# Fitting a nanobody to a cupin domain protein

The target is a cupin domain protein from Shimwellia: MKRPDYIKHWHVLEGPDNAGYPGSDEKFAISTPVARHVGLRRLGVSHIRLPPGRRTSYPYAQSSDELYIYVLEGYPQVWVNGSLHELSPGDSVGFVPGTGLCHTFLNNTAEDVRFLVVEEPPHPDNRTYFPLNPGYAATRHDRWIDHPPQFFGAHDGKPDQLKKPRR

The starting binder is a nanobody (VHH): QVQLQESGGGLVQAGGSLRLSCVASGRSIADFLMVWFRQAPGKERKFVAAIGVFSTKYAESVKGRFTISRDNAKNTVHLQMNSLKPEDTAVYYCHSLTGFLQAEYWGKGTQVTVSS

Predicted starting complex, target first:
Amino acid sequence: MKRPDYIKHWHVLEGPDNAGYPGSDEKFAISTPVARHVGLRRLGVSHIRLPPGRRTSYPYAQSSDELYIYVLEGYPQVWVNGSLHELSPGDSVGFVPGTGLCHTFLNNTAEDVRFLVVEEPPHPDNRTYFPLNPGYAATRHDRWIDHPPQFFGAHDGKPDQLKKPRR
Amino acid sequence: QVQLQESGGGLVQAGGSLRLSCVASGRSIADFLMVWFRQAPGKERKFVAAIGVFSTKYAESVKGRFTISRDNAKNTVHLQMNSLKPEDTAVYYCHSLTGFLQAEYWGKGTQVTVSS
């Protein structure tokens, strides 16, 4: 059955599970830029699948680009500045750029979590900071040094599976 | 997986021009931030130019001489380098940066050598 090119299912579009950072074997989420696949340029819309035991990124904050994240399925936690908040399907989180609130999303459940992410297309002047990964931050050309001061709770932004001893 | 492959480097006399290309495979890069860096022997990688969806940014040392552009239909980013100087000699790297995941990808680089 033939569908018009502007109608796509995320599952058909999903690519390989290979997001990561240089020098690390940690696996993260699987992102599918669904809006791009139908030709949109001004709206950044992605489907994100977050398998059990993973997080979406190192914790970070941005200076200028907006993020909005909507939970489609599953029960993730959002980590914000060292504190965890439980989420359920239908919850959403918006991150105002420039505030310095650092974030990542964790999946400590046994099932996939899925998000819809709406974001500003990347701006060349956007800067980022990674408070819990200073070695990685030092490699970034877009380091955000003059960010607003932040207070961090005790949680290190890692899902429980990453905290367990490994061989 | 996103793979980035640079081409177009080479040896050129001062005052000359080169056009670098970076072709991506495995995923559309149309909404990525695409960046050119360069690294001279024994030096740190330095930012050259970036192109987002709607805007560009250039290092001061290349403004007016270099132009970054993208061709999303071919999944390619270009760097047009004019009025080349010996200090532009470096390995030029293509780099892409995604948004929400903050994932990044690097090419293996292409050598540009500018003789005086």

The nanobody's CDR3 loop reaches into a pocket lined by target residues I48, L67, I69, F105 and V117. CDR1 and CDR2 meet the target's R36, R42 and a proline-rich stretch from P121 to D125, while the framework touches target H141. Residues are numbered sequentially along each chain, without an antibody numbering scheme.

All structures and binding changes here are computed, not measured. Each variant is built on the best design so far, called the baseline, and compared with it.

## The pocket and the proline-rich stretch

The F100Y variant looks like a worse binder than the starting design in the prediction. In CDR3, F100 fills the hydrophobic pocket. Tyrosine adds hydrogen bonds to target T56 and H103, but loses contact with F105 and a backbone hydrogen bond to E119. The new bonds probably don't repay the cost of burying a hydroxyl.

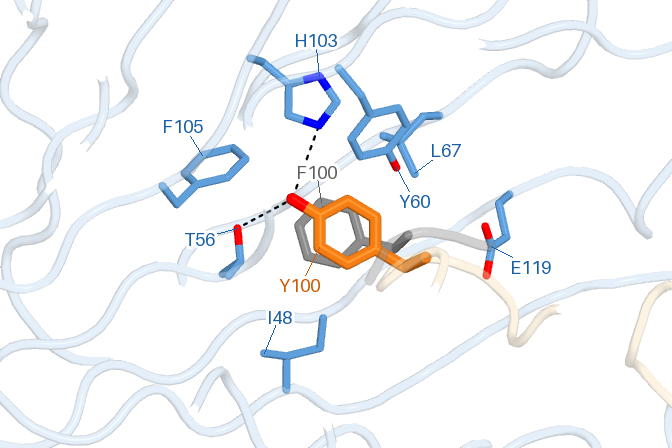
F100Y among target T56, H103 and F105, with the old side chain gray, the new one orange and target residues blue. These views use one predicted model apiece and draw its polar contacts as dashes; a bond that most other predictions lack is treated as absent in the text.

What L33Y does, basically, is reduce predicted binding. This CDR1 position rests against target P122 and P124 with either side chain, so the larger ring finds no new partner. The binder's Q1 also leaves target N18, but the contacts offer no clear explanation.

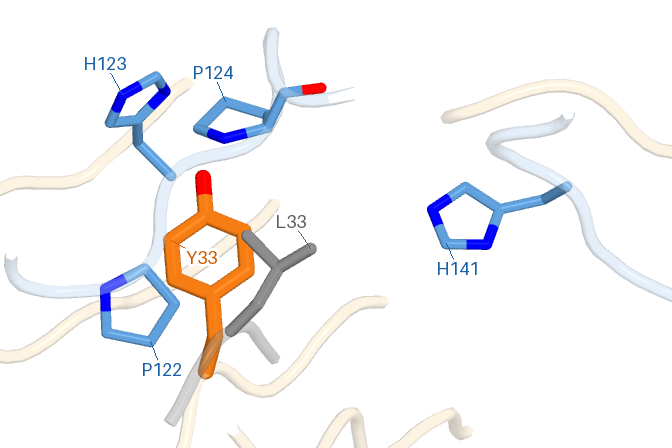
L33Y beside target P122, H123 and P124.

## Around the pocket and out to CDR2

For M34D with A103L, the computed verdict is favorable, and both join the baseline. CDR1 position 34 has no stable target contact before or after. In CDR3, alanine only grazes target A19 and G20, whereas leucine settles against both and reaches Y21. That extra packing may help, but the pair doesn't reveal which mutation is responsible.

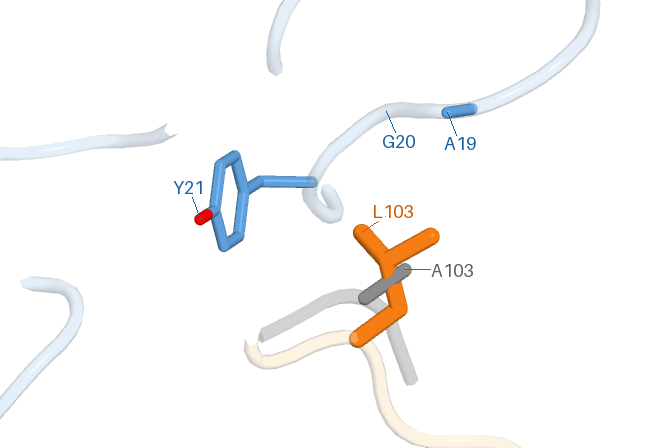
A103L beside target A19, G20 and Y21.

On this new baseline, F100Y pushes predicted binding sharply downward. Tyrosine again bonds to target T56 and loses F105, this time giving up the backbone hydrogen bond to Y60. Across both backgrounds, the hydroxyl seems to disturb how the ring and its backbone sit in the pocket.

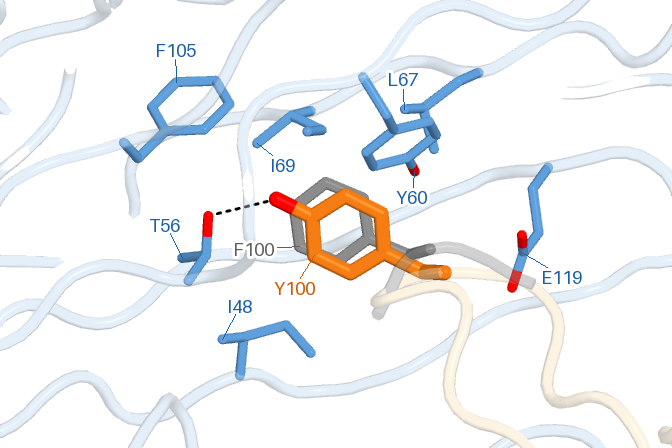
F100Y among target T56, Y60, F105 and E119.

The modelled effect of F54W on binding is an improvement, so it is carried forward. In CDR2, phenylalanine lies against target R42 and P121. Tryptophan gives up P121 but stays on R42 and hydrogen-bonds to its backbone, using a ring NH that phenylalanine lacks. This may contribute, as may new contacts from the binder's R45 and W106 to target H141.

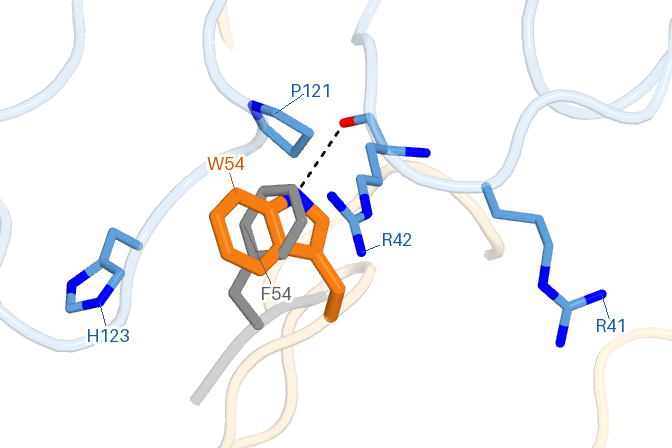
F54W near target R41, R42 and P121.

## CDR1 and its neighbors

L33M is predicted to impair binding severely. Methionine touches the same target residues as leucine: P122, H123 and P124. Elsewhere, binder R27 loses its hydrogen bond to the backbone of target S31, and the new H141 contacts disappear. Given the tyrosine result too, leucine's compact, branched shape may seat the binder better.

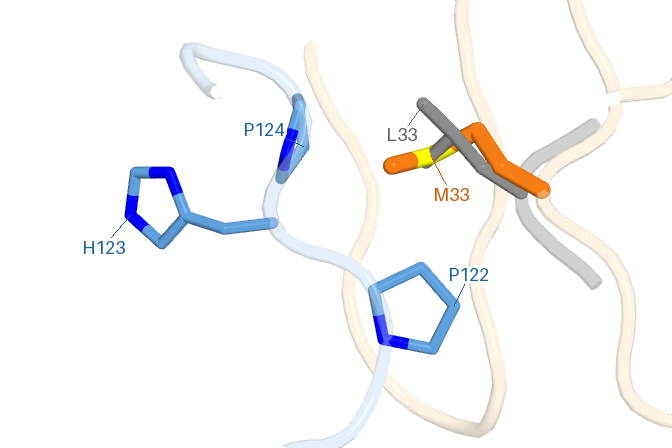
L33M against target P122, H123 and P124.

The variant combining L33M and L103G looks like a far worse binder in the model. Here methionine loses target H123, while glycine gives up leucine's packing along target A19 to Y21 and only brushes G20. Since L33M does so poorly alone, glycine's share of the damage is unclear.

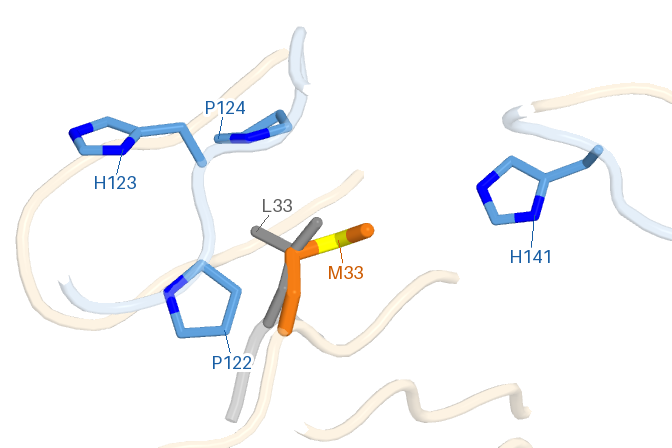
L33M with target P122, H123, P124 and H141.

What F32N does is boost predicted binding, and it enters the baseline. Neither side chain at this CDR1 position makes lasting contact with the target. Binder L101 picks up target A29, while binder R45 and W106 leave H141. An effect on loop shape is possible, but the contacts don't explain the gain.

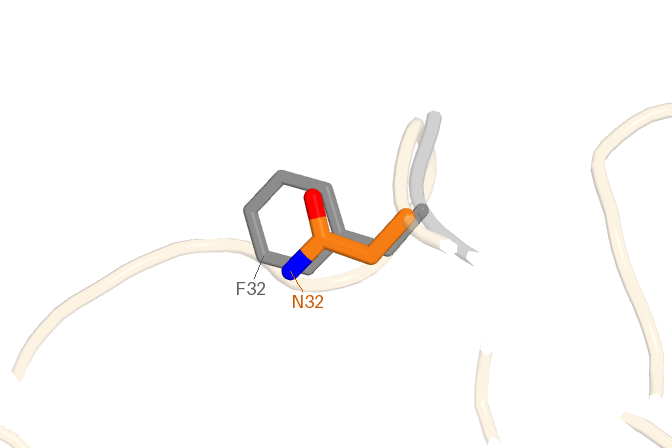
F32N, with no target residue close enough to draw.

For G26D with L97H, the computed verdict is unfavorable. CDR1 position 26 still skims target P16 and N18, and CDR3 position 97 stays loosely near R140 and D142. Neither polar replacement finds a firm partner, and binder W54 loses its hydrogen bond. Either mutation could be responsible.

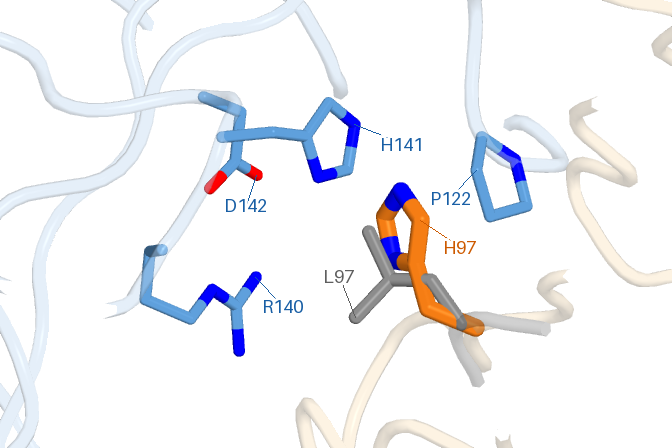
L97H near target P122, R140, H141 and D142.

Basically, R27K leaves predicted binding about where it is, so the baseline keeps arginine. This CDR1 residue hydrogen-bonds to target N18, whereas lysine makes only glancing contact with P16, N18 and S31. That bond appears dispensable, at least when the positive charge is retained.

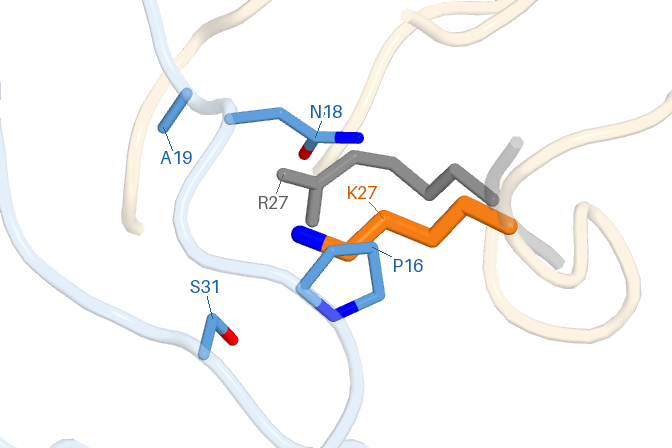
R27K near target P16, N18 and S31.

## CDR3 and its polar partners

The effect of E104R on modelled binding is a reduction. Glutamate hydrogen-bonds to target Y136. Arginine bonds to T139 instead and lies along Y136 and R140, while binder W54 loses its hydrogen bond. Placing a positive charge beside the target's R140 may outweigh the added packing.

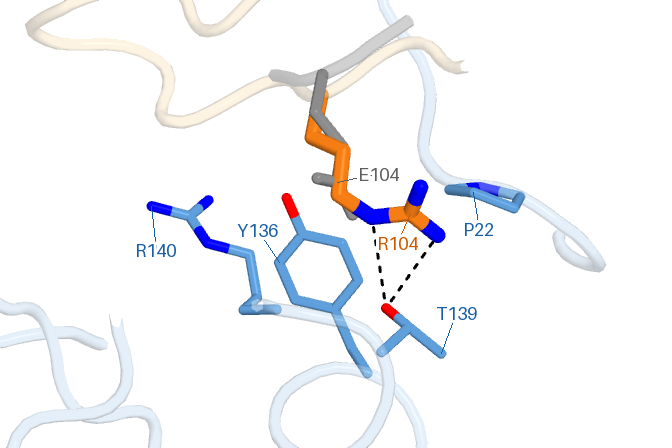
E104R beside target Y136, T139 and R140.

Q102F is expected to weaken binding greatly. Glutamine sits against target Y60, T128 and F130, with side-chain hydrogen bonds to Q62 and R140. Phenylalanine keeps the backbone bond to R140 but cannot make those side-chain bonds, and it loses F130. A bulky nonpolar ring probably leaves polar partners here unsatisfied.

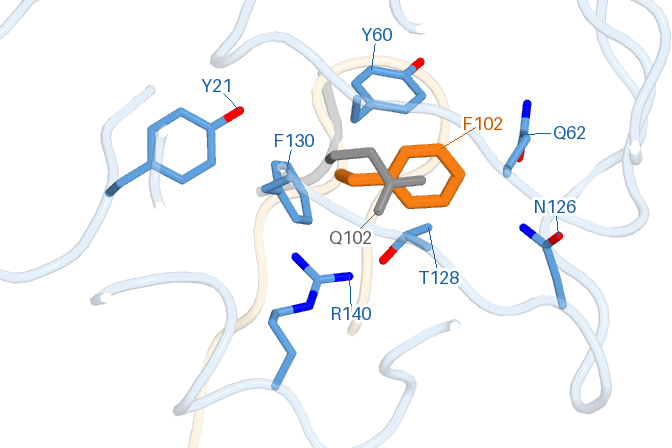
Q102F among target Y60, Q62, F130 and R140.

The Q102N variant looks neither better nor worse in the prediction, and glutamine stays. The shorter asparagine loses target Q62 and T128 but retains Y60, F130 and the side-chain hydrogen bond to R140. Set beside phenylalanine, this suggests that an amide reaching R140 matters more than the bond to Q62.

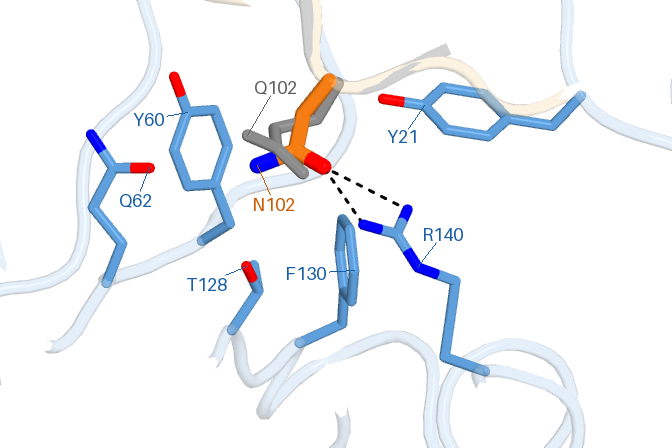
Q102N among target Q62, T128, F130 and R140.

## The CDR3 tip and its surroundings

What K57V and G99N do together is cut predicted binding sharply. In CDR2, valine keeps lysine's contact with target P124 but loses the salt bridge to D125. In CDR3, asparagine presses against target E119 and P122, which glycine scarcely reaches. Lost charge pairing and crowding beside the pocket are both plausible causes.

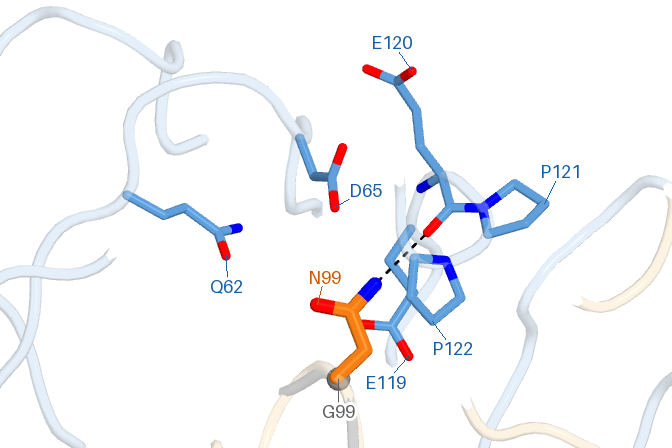
G99N near target Q62, E119 and P122.

For F100L, the modelled binding verdict is unfavorable. Leucine preserves the backbone hydrogen bonds to target Y60 and E119 and still meets I48, L67 and V117, but loses T56, I69 and F105. Being hydrophobic is apparently not enough: the smaller side chain seems to underfill the pocket.

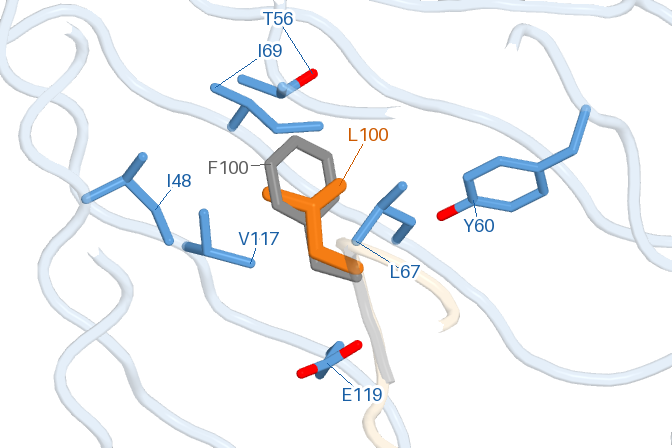
F100L among target I48, T56, L67, I69 and V117.

Together, L97I and L103A hardly move predicted binding, and neither is kept. Isoleucine remains as loosely placed as leucine near target P122, R140 and D142. Alanine holds G20 but loses A19 and Y21, while the binder's V2 and R27 gain contacts nearby. Leucine at 103 therefore looks replaceable in this setting, a reason not to credit it alone for the earlier gain.

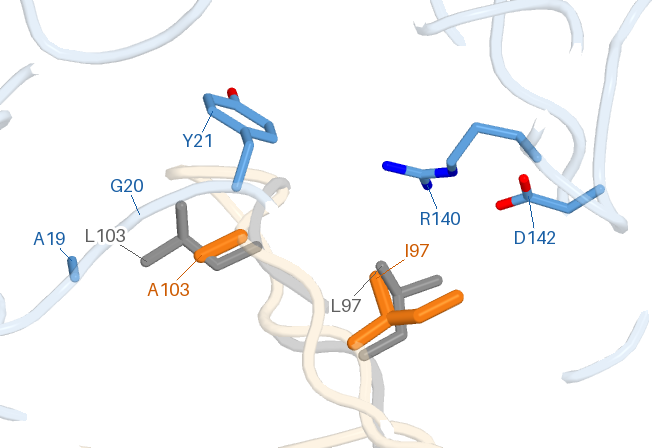
L103A and L97I with target A19, G20, Y21, R140 and D142.

The computed effect of T98S with L101G is roughly neutral, leaving the baseline unchanged. Position 98 only brushes target P122 either way. Glycine at 101 sheds leucine's packing against target A29, S31 and T56, but keeps its backbone hydrogen bond to Y21 and adds one to Y60. Backbone bonding may compensate for the missing side chain.

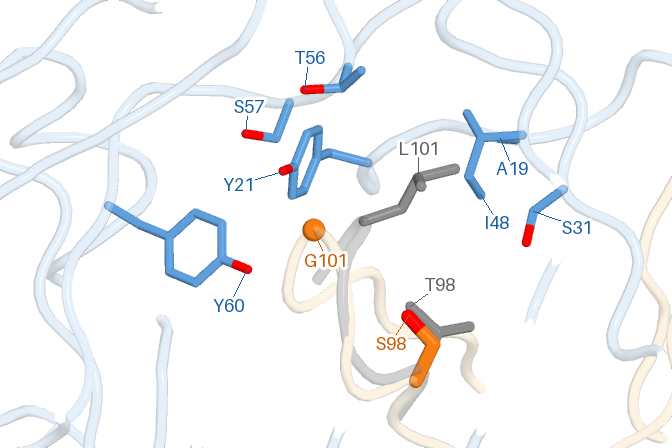
L101G and T98S with target Y21, S31, T56 and Y60.

G99T with L103M is predicted to impair binding. Threonine gains packing against target E119 and P122 and a hydrogen bond to E119, while methionine keeps leucine's partners and adds target F28. In CDR2, however, V53 trades target R36 and P121 for R41, and W54 loses its hydrogen bond. The local gains may compromise the wider fit, though neither mutation is isolated.

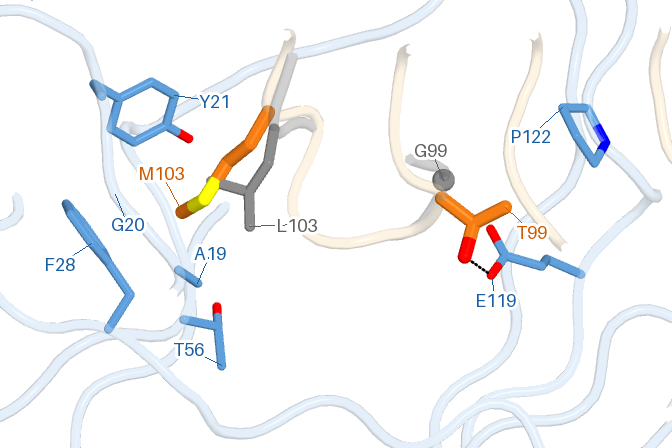
L103M and G99T with target Y21, F28, E119 and P122.

## The whole interface

The best design carries F32N, M34D, F54W and A103L. It is predicted to bind far better than the start, with a confidently modelled interface.

Its sequence is: QVQLQESGGGLVQAGGSLRLSCVASGRSIADNLDVWFRQAPGKERKFVAAIGVWSTKYAESVKGRFTISRDNAKNTVHLQMNSLKPEDTAVYYCHSLTGFLQLEYWGKGTQVTVSS

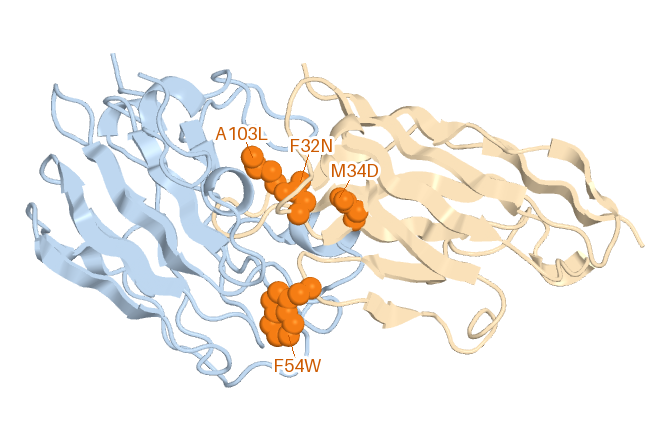
The final complex, with the target pale blue, the binder pale orange and side chains that differ from the start as orange spheres.

The predictions favor a binder anchored by phenylalanine at 100, which fills the hydrophobic pocket without burying a hydroxyl. Nearby, they favor an amide at 102, either glutamine or asparagine, that bonds to target R140, and glutamate over arginine at 104, facing target Y136.

Outside the pocket, they favor leucine at 33 against the target's prolines and tryptophan at 54 against R42. Asparagine at 32 helps without a steady contact, while aspartate at 34 and leucine at 103 are supported only as a pair. Binder positions 27, 98 and 101 appear more tolerant.

The changes to avoid, by these predictions, are tyrosine or leucine at 100, tyrosine or methionine at 33, and phenylalanine at 102. Keeping the binder's G99 and K57 also looks prudent, although that evidence comes only from paired mutations.